User: Which surface of this Aurantimonas coralicida toxin does the nanobody cover?
Target: MEMADYRLSREALRDVKSIMDYTAREFGRTQADRYRAELHAAALTIVAFPRLGRPYRTSTGEFYRRHDCGRHGLFYSETDGGIVIVRILHLMMNLDDHLR
Starting nanobody: QVQLVESGGGLVQAGGSLRLSCTASGYISDIPLYAWYRQAPGKERELVAAIDISRNAGYADSVKGRFTISRDNTKNTVSLQMDSLKPEDTAVYYCNAIEWDPSSNRDYQFWGQGTQVTVSS

Co-folded model of the target and the binder:
């Protein structure tokens, strides 16, 4: 785990930006910074324990794992290159509409 | 700079319990992740447990159900409750912390000096 990294997909990068913009607007920059740290910490936990997340299979058959952090779920795959976080979605969303 | 000091190691009979503690001091923002590693003689250091700032925790298979990691963010302390200890748990246990700088998006790792846990039969 020493200096272990994870990667965000293009979509997950946009998810993070949207979450941070919303959080800063509604709760201020200090809370947005704190939540960003929580998301990063959750990703590091996934890197440390890749099988911690619950298995999740989409209606079209794609396989991911899901690890929850605050109000969001981190959806990720384990690849030869390490952990890729594919989406970071609010827990109240319809997951099949946002994860393919 | 973060400094980590472990305590709570010692000698215990198989089936017994120990509680390790690690206190972070110095210049500290929130620590996203604390972890405990261990290294037995002749073996590589291995990850035992980790806990993030939201208190989500993970465990190595060899310790699941016997060890519990916890953290107190007010005291900057991470603990490892070790129950049902086995001779195979004998090792030097190291506290590890990851501090994250959001402005540079860089992680910085810090390690304690280690504390010896010895489990006799």

Reply: Mainly a helical face, from about target D33 to A48, plus nearby loops and strand residue H67. All structures and binding effects here come from computational prediction, with none measured in a laboratory. Numbering is sequential along each chain, rather than by an antibody scheme. Each candidate is compared with the template, the best design so far.

User: What do S54->N and D107->V do? In the binder, S54 of CDR2 grazes target E38, and D107 of CDR3 hydrogen-bonds to target H40.

Reply: Predicted binding is greatly reduced, and the nanobody cannot be placed reliably. Valine's side chain cannot keep that hydrogen bond, though either substitution could be responsible.

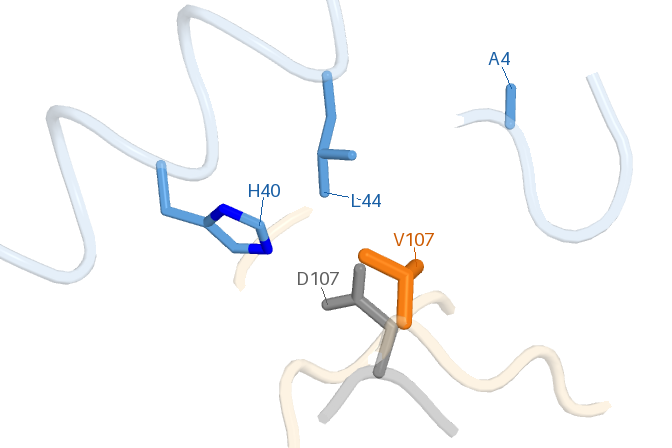
D107->V, overlaid on the earlier pose near target A4, H40 and L44, with the old side chain gray, the new orange and target residues blue. Each close-up shows one of several predicted models, with close polar atoms joined by dashes; the text goes by what most predictions agree on, which may be fewer bonds.

User: And I53->K with S54->I? Both CDR2 residues skim target E38, and I53 also skims A41.

Reply: The calculation strongly disfavors the pair. Lysine might seem to suit E38, but no dependable pose emerges to explain the result.

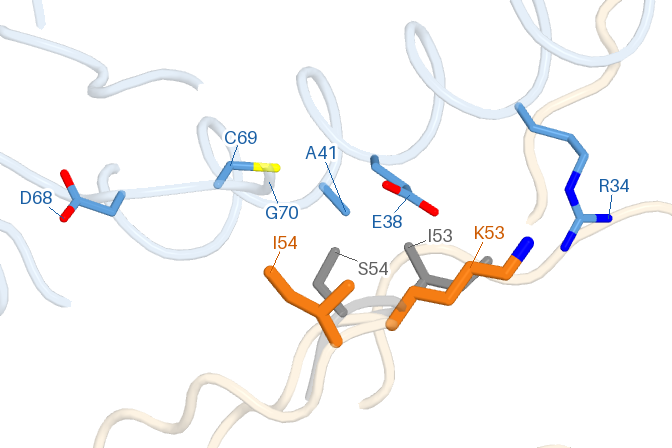
I53->K and S54->I near target E38 and A41.

User: In CDR3, N96 has no stable contact, while W100 lies against target R36, A37 and H40. What about N96->Y with W100->A?

Reply: Predicted binding falls sharply, leaving the pose uncertain. Removing the broad indole ring plausibly costs much of the packing, although the tyrosine may contribute.

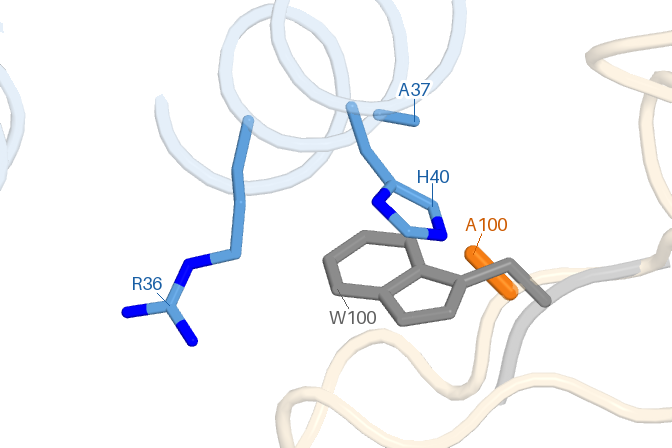
W100->A beside target R36, A37 and H40.

User: How does P102->V fare, at a CDR3 position with no lasting contact?

Reply: Predicted binding is reduced. Valine reaches target D33, but binder P32 and D52 leave target A41, and D52 loses its hydrogen bond to target T45. Proline's rigidity may help shape the loop.

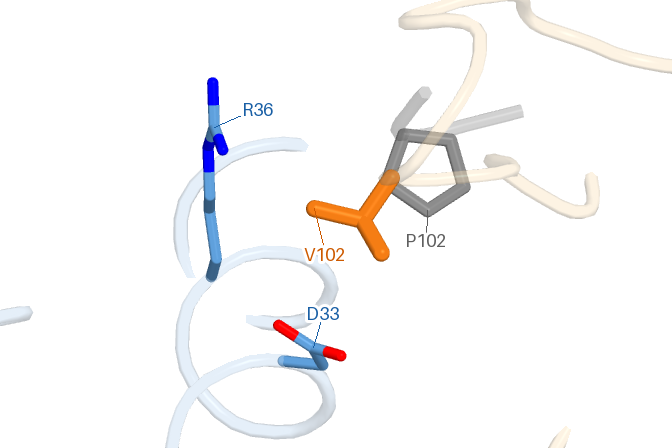
P102->V near target D33 and R36.

User: What about N56->T with Q109->K? N56 in CDR2 rests on target H67, and Q109 in CDR3 brushes target E2 and M3.

Reply: Predicted binding is improved, and this candidate becomes the template. Threonine keeps the H67 contact, lysine forms a salt bridge with E2, and binder I53 settles against target A41. Charge pairing may help, but neither substitution is tested alone.

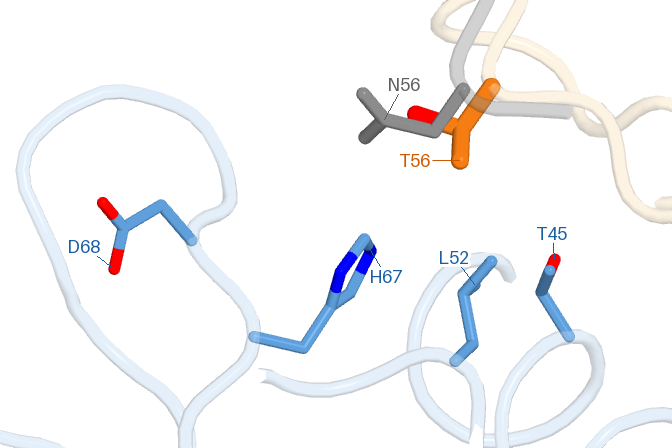
N56->T near target L52 and H67.

User: G58 in CDR2 just reaches target F49. What does G58->Y do?

Reply: It is heavily disfavored by the calculation, with no trustworthy pose. There may be too little room for a ring.

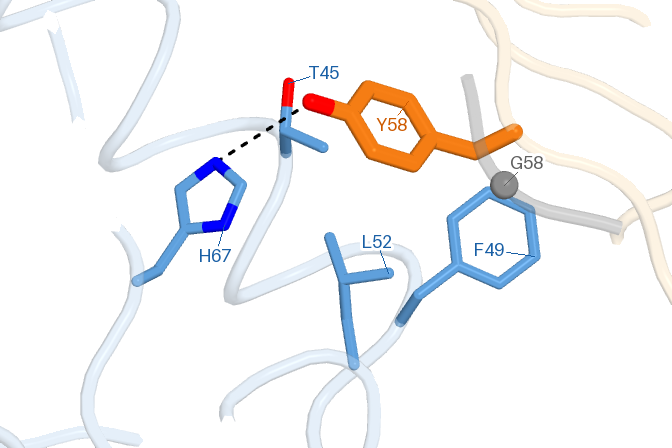
G58->Y near target T45, F49 and L52.

User: And Y59->H with W100->Y? Y59 in CDR2 grazes target F49, and W100 covers target R36, A37 and H40.

Reply: Predicted binding is reduced. Histidine still grazes F49, while tyrosine keeps those neighbors and hydrogen-bonds to R36. However, binder P32 leaves target A41 and the D52 bond to target T45 disappears, suggesting a subtly poorer fit.

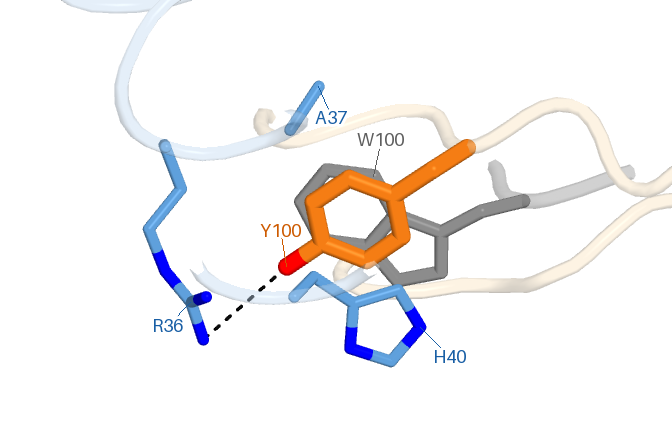
W100->Y beside target R36, A37 and H40.

User: What happens with D52->T and I98->A? D52 in CDR2 touches target A41 and hydrogen-bonds to T45; I98 in CDR3 meets target M3 and L44.

Reply: The result is a large reduction in predicted binding, and the placement is unresolved. Disturbing a polar anchor, trimming a hydrophobic contact, or both could explain it.

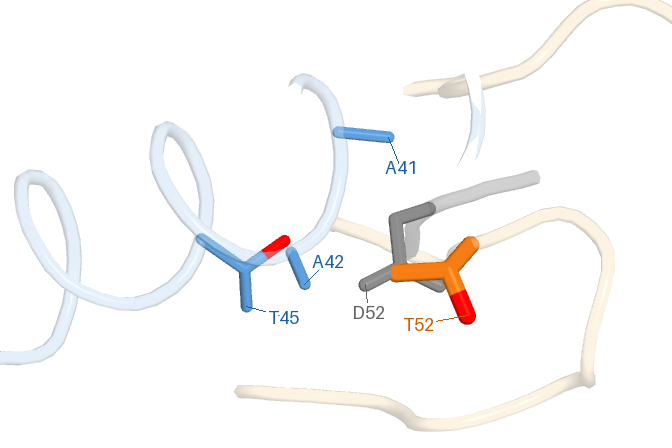
D52->T near target A41, A42 and T45.

User: How about G58->T, where glycine lightly touches target F49?

Reply: Predicted binding drops steeply, without a reliable pose. Even a modest branched side chain may crowd this spot.

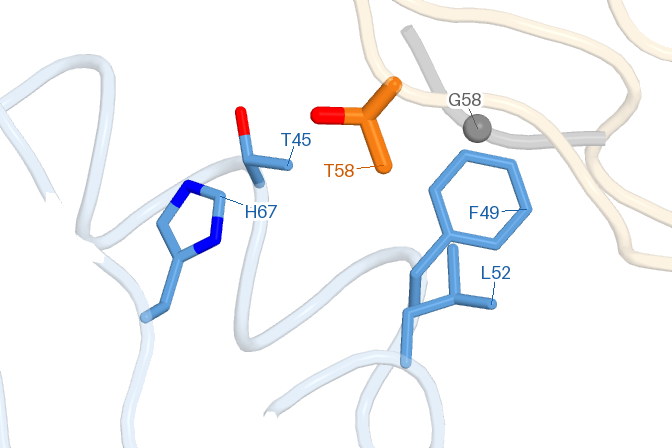
G58->T near target T45, F49 and L52.

User: D30 in CDR1 makes no consistent contact. What does D30->F do?

Reply: The calculation favors it, so it joins N56->T and Q109->K in the template. The ring lies against target D33, R34 and A37, probably burying alanine's methyl group and the carbon portions of the charged side chains. Binder P102 also gains contact with target D33, while T56 leaves target H67.

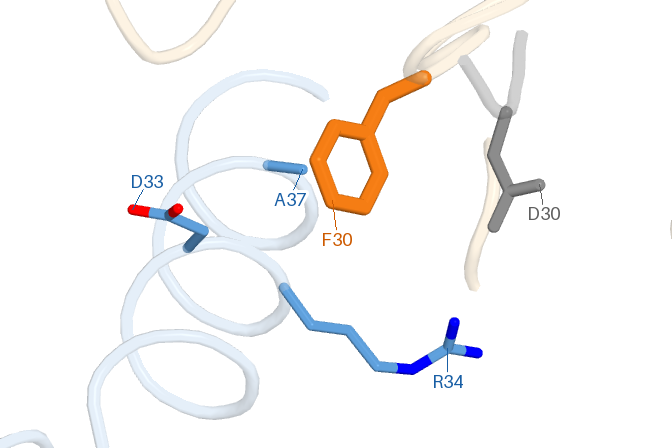
D30->F beside target D33, R34 and A37.

User: What about R106->L with D107->Y in CDR3? R106 has no steady partner; D107 touches and hydrogen-bonds to target H40.

Reply: Predicted binding is much reduced. Leucine finds no partner, and tyrosine contacts target A37 and H40 without the hydrogen bond. Binder D52 also loses target A41 and T45, so the ring may displace the nanobody.

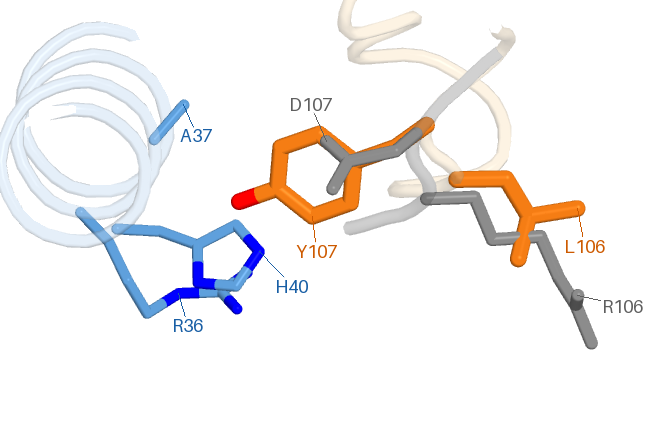
R106->L and D107->Y near target A37 and H40, with the old binder overlaid on the new pose.

User: And P32->E with Y108->W? P32 in CDR1 sits against target H40 and A41, while Y108 in CDR3 lacks a stable contact.

Reply: This candidate is strongly disfavored by the calculation. Tryptophan stays unengaged, whereas glutamate adds target A37 and L44 and a hydrogen bond to A41's backbone. Burying a charge among nonpolar residues may outweigh those gains, though the tryptophan could also matter.

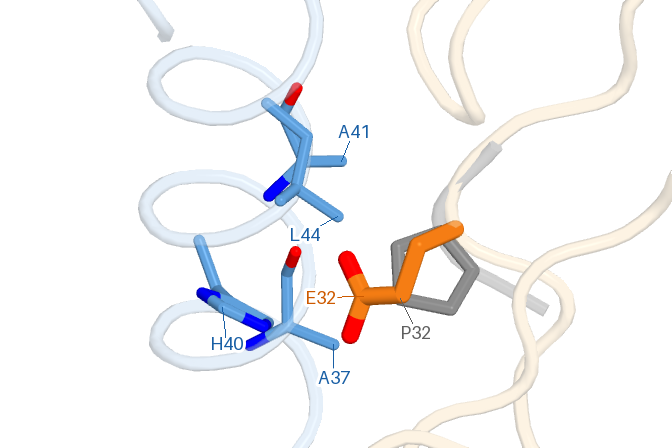
P32->E among target A37, H40, A41 and L44.

User: In CDR2, A57 skims target L52 and G58 skims target F49. What about A57->V with G58->Y?

Reply: Predicted binding is far lower. Valine makes no lasting contact. Tyrosine meets target T45, F49 and L52, but binder D52 loses A41 and T45, as if the ring props the loop away.

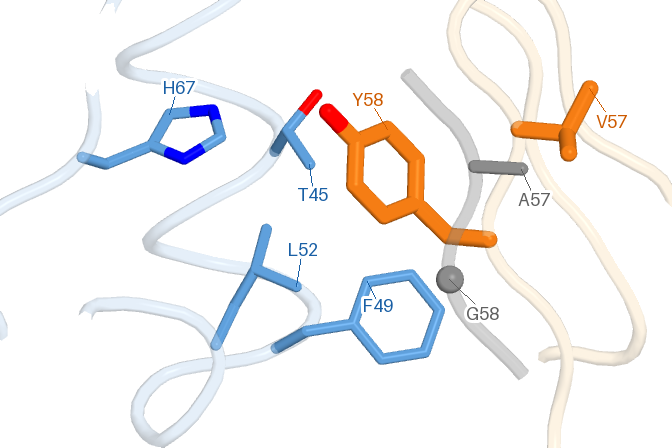
A57->V and G58->Y near target T45, F49 and L52.

User: How do G58->A and R106->K fare? Glycine grazes target F49, and arginine has no regular contact.

Reply: Predicted binding is reduced, though less severely than with bulkier residues at 58. Alanine presses against F49, and lysine remains free. Even a methyl group may be a squeeze, but the lysine's share is unknown.

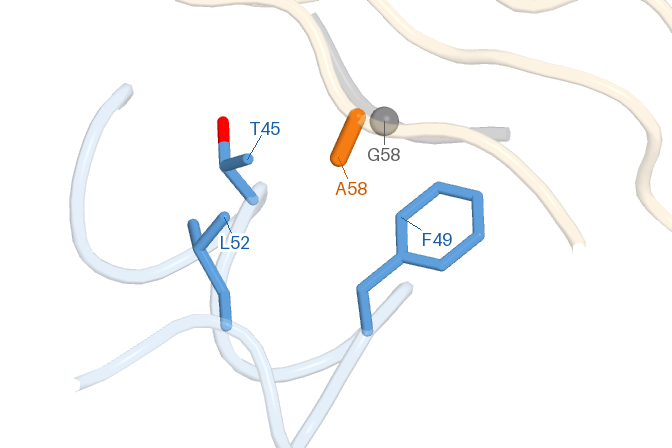
G58->A near target T45, F49 and L52.

User: What about P102->W with K109->Y? P102 now touches target D33, and its backbone hydrogen-bonds to target R36; K109 only brushes target E2 and D5.

Reply: The calculation disfavors them by a wide margin. Tryptophan keeps D33 but lacks the backbone bond, tyrosine merely brushes D5, and binder F30 loses D33. An altered loop shape or losing a positive charge near acidic residues could be responsible.

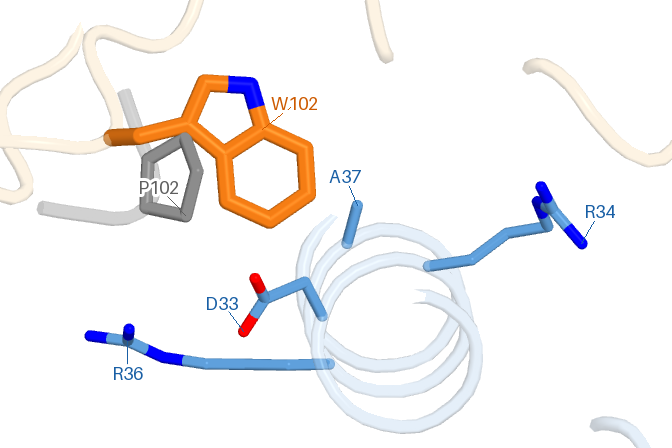
P102->W near target D33 and R36.

User: What does D107->W do alone, replacing the aspartate bonded to target H40?

Reply: Predicted binding is greatly reduced. Tryptophan lies against target A37 and H40, the pose shifts, and both the H40 hydrogen bond and binder D52's bond to target T45 vanish. This suggests the site suits a small polar partner.

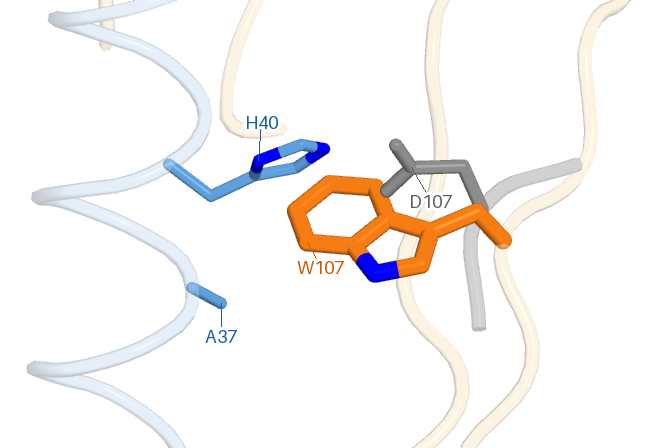
D107->W near target A37 and H40, with the old binder overlaid on the new pose.

User: And G58->T on the current template, where glycine still skims target F49?

Reply: Again, predicted binding falls a long way. Threonine contacts target T45, F49 and L52 while binder D52 loses A41 and T45, consistent with crowding.

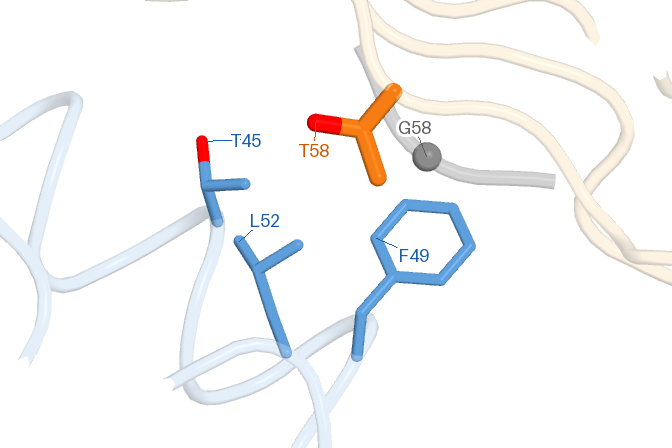
G58->T beside target T45, F49 and L52.

User: Which design comes out best?

Reply: The template carrying D30->F, N56->T and Q109->K. Its predicted binding is greatly improved over the start, and its interface is modelled confidently.
Final nanobody: QVQLVESGGGLVQAGGSLRLSCTASGYISFIPLYAWYRQAPGKERELVAAIDISRTAGYADSVKGRFTISRDNTKNTVSLQMDSLKPEDTAVYYCNAIEWDPSSNRDYKFWGQGTQVTVSS

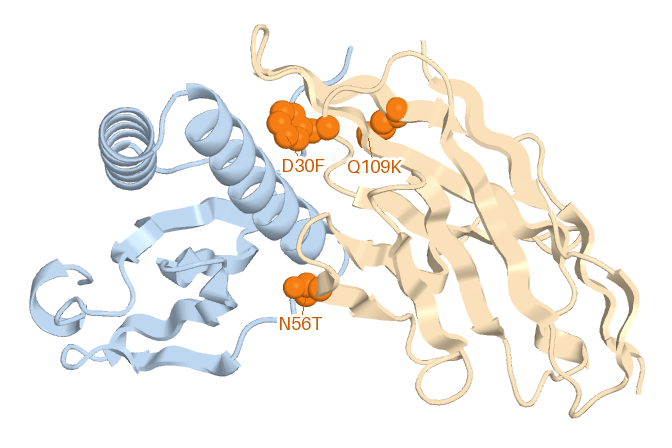
The final complex, with the target pale blue, the binder pale orange and the changed side chains as orange spheres.

User: So what does this target want from a binder?

Reply: The predictions favor mostly nonpolar cover along the helix: an aromatic ring at binder 30 over target D33, R34 and A37, tryptophan at 100 over R36, A37 and H40, and proline at 32 against H40 and A41. Binder L33 and I98 meet target L44, while binder L47 and A50 meet target F49, although their individual contributions are untested.

They also favor keeping two small polar anchors, binder D52 to target T45 and binder D107 to target H40, along with proline at 102. T56 and K109 are favored as a pair, though neither holds a firm contact in the final model.

Avoid side chains at binder 58, bulky rings at 107 and probably a buried charge at 32. In these models, new contacts repeatedly fail to pay off when the D52 bond to T45 is lost.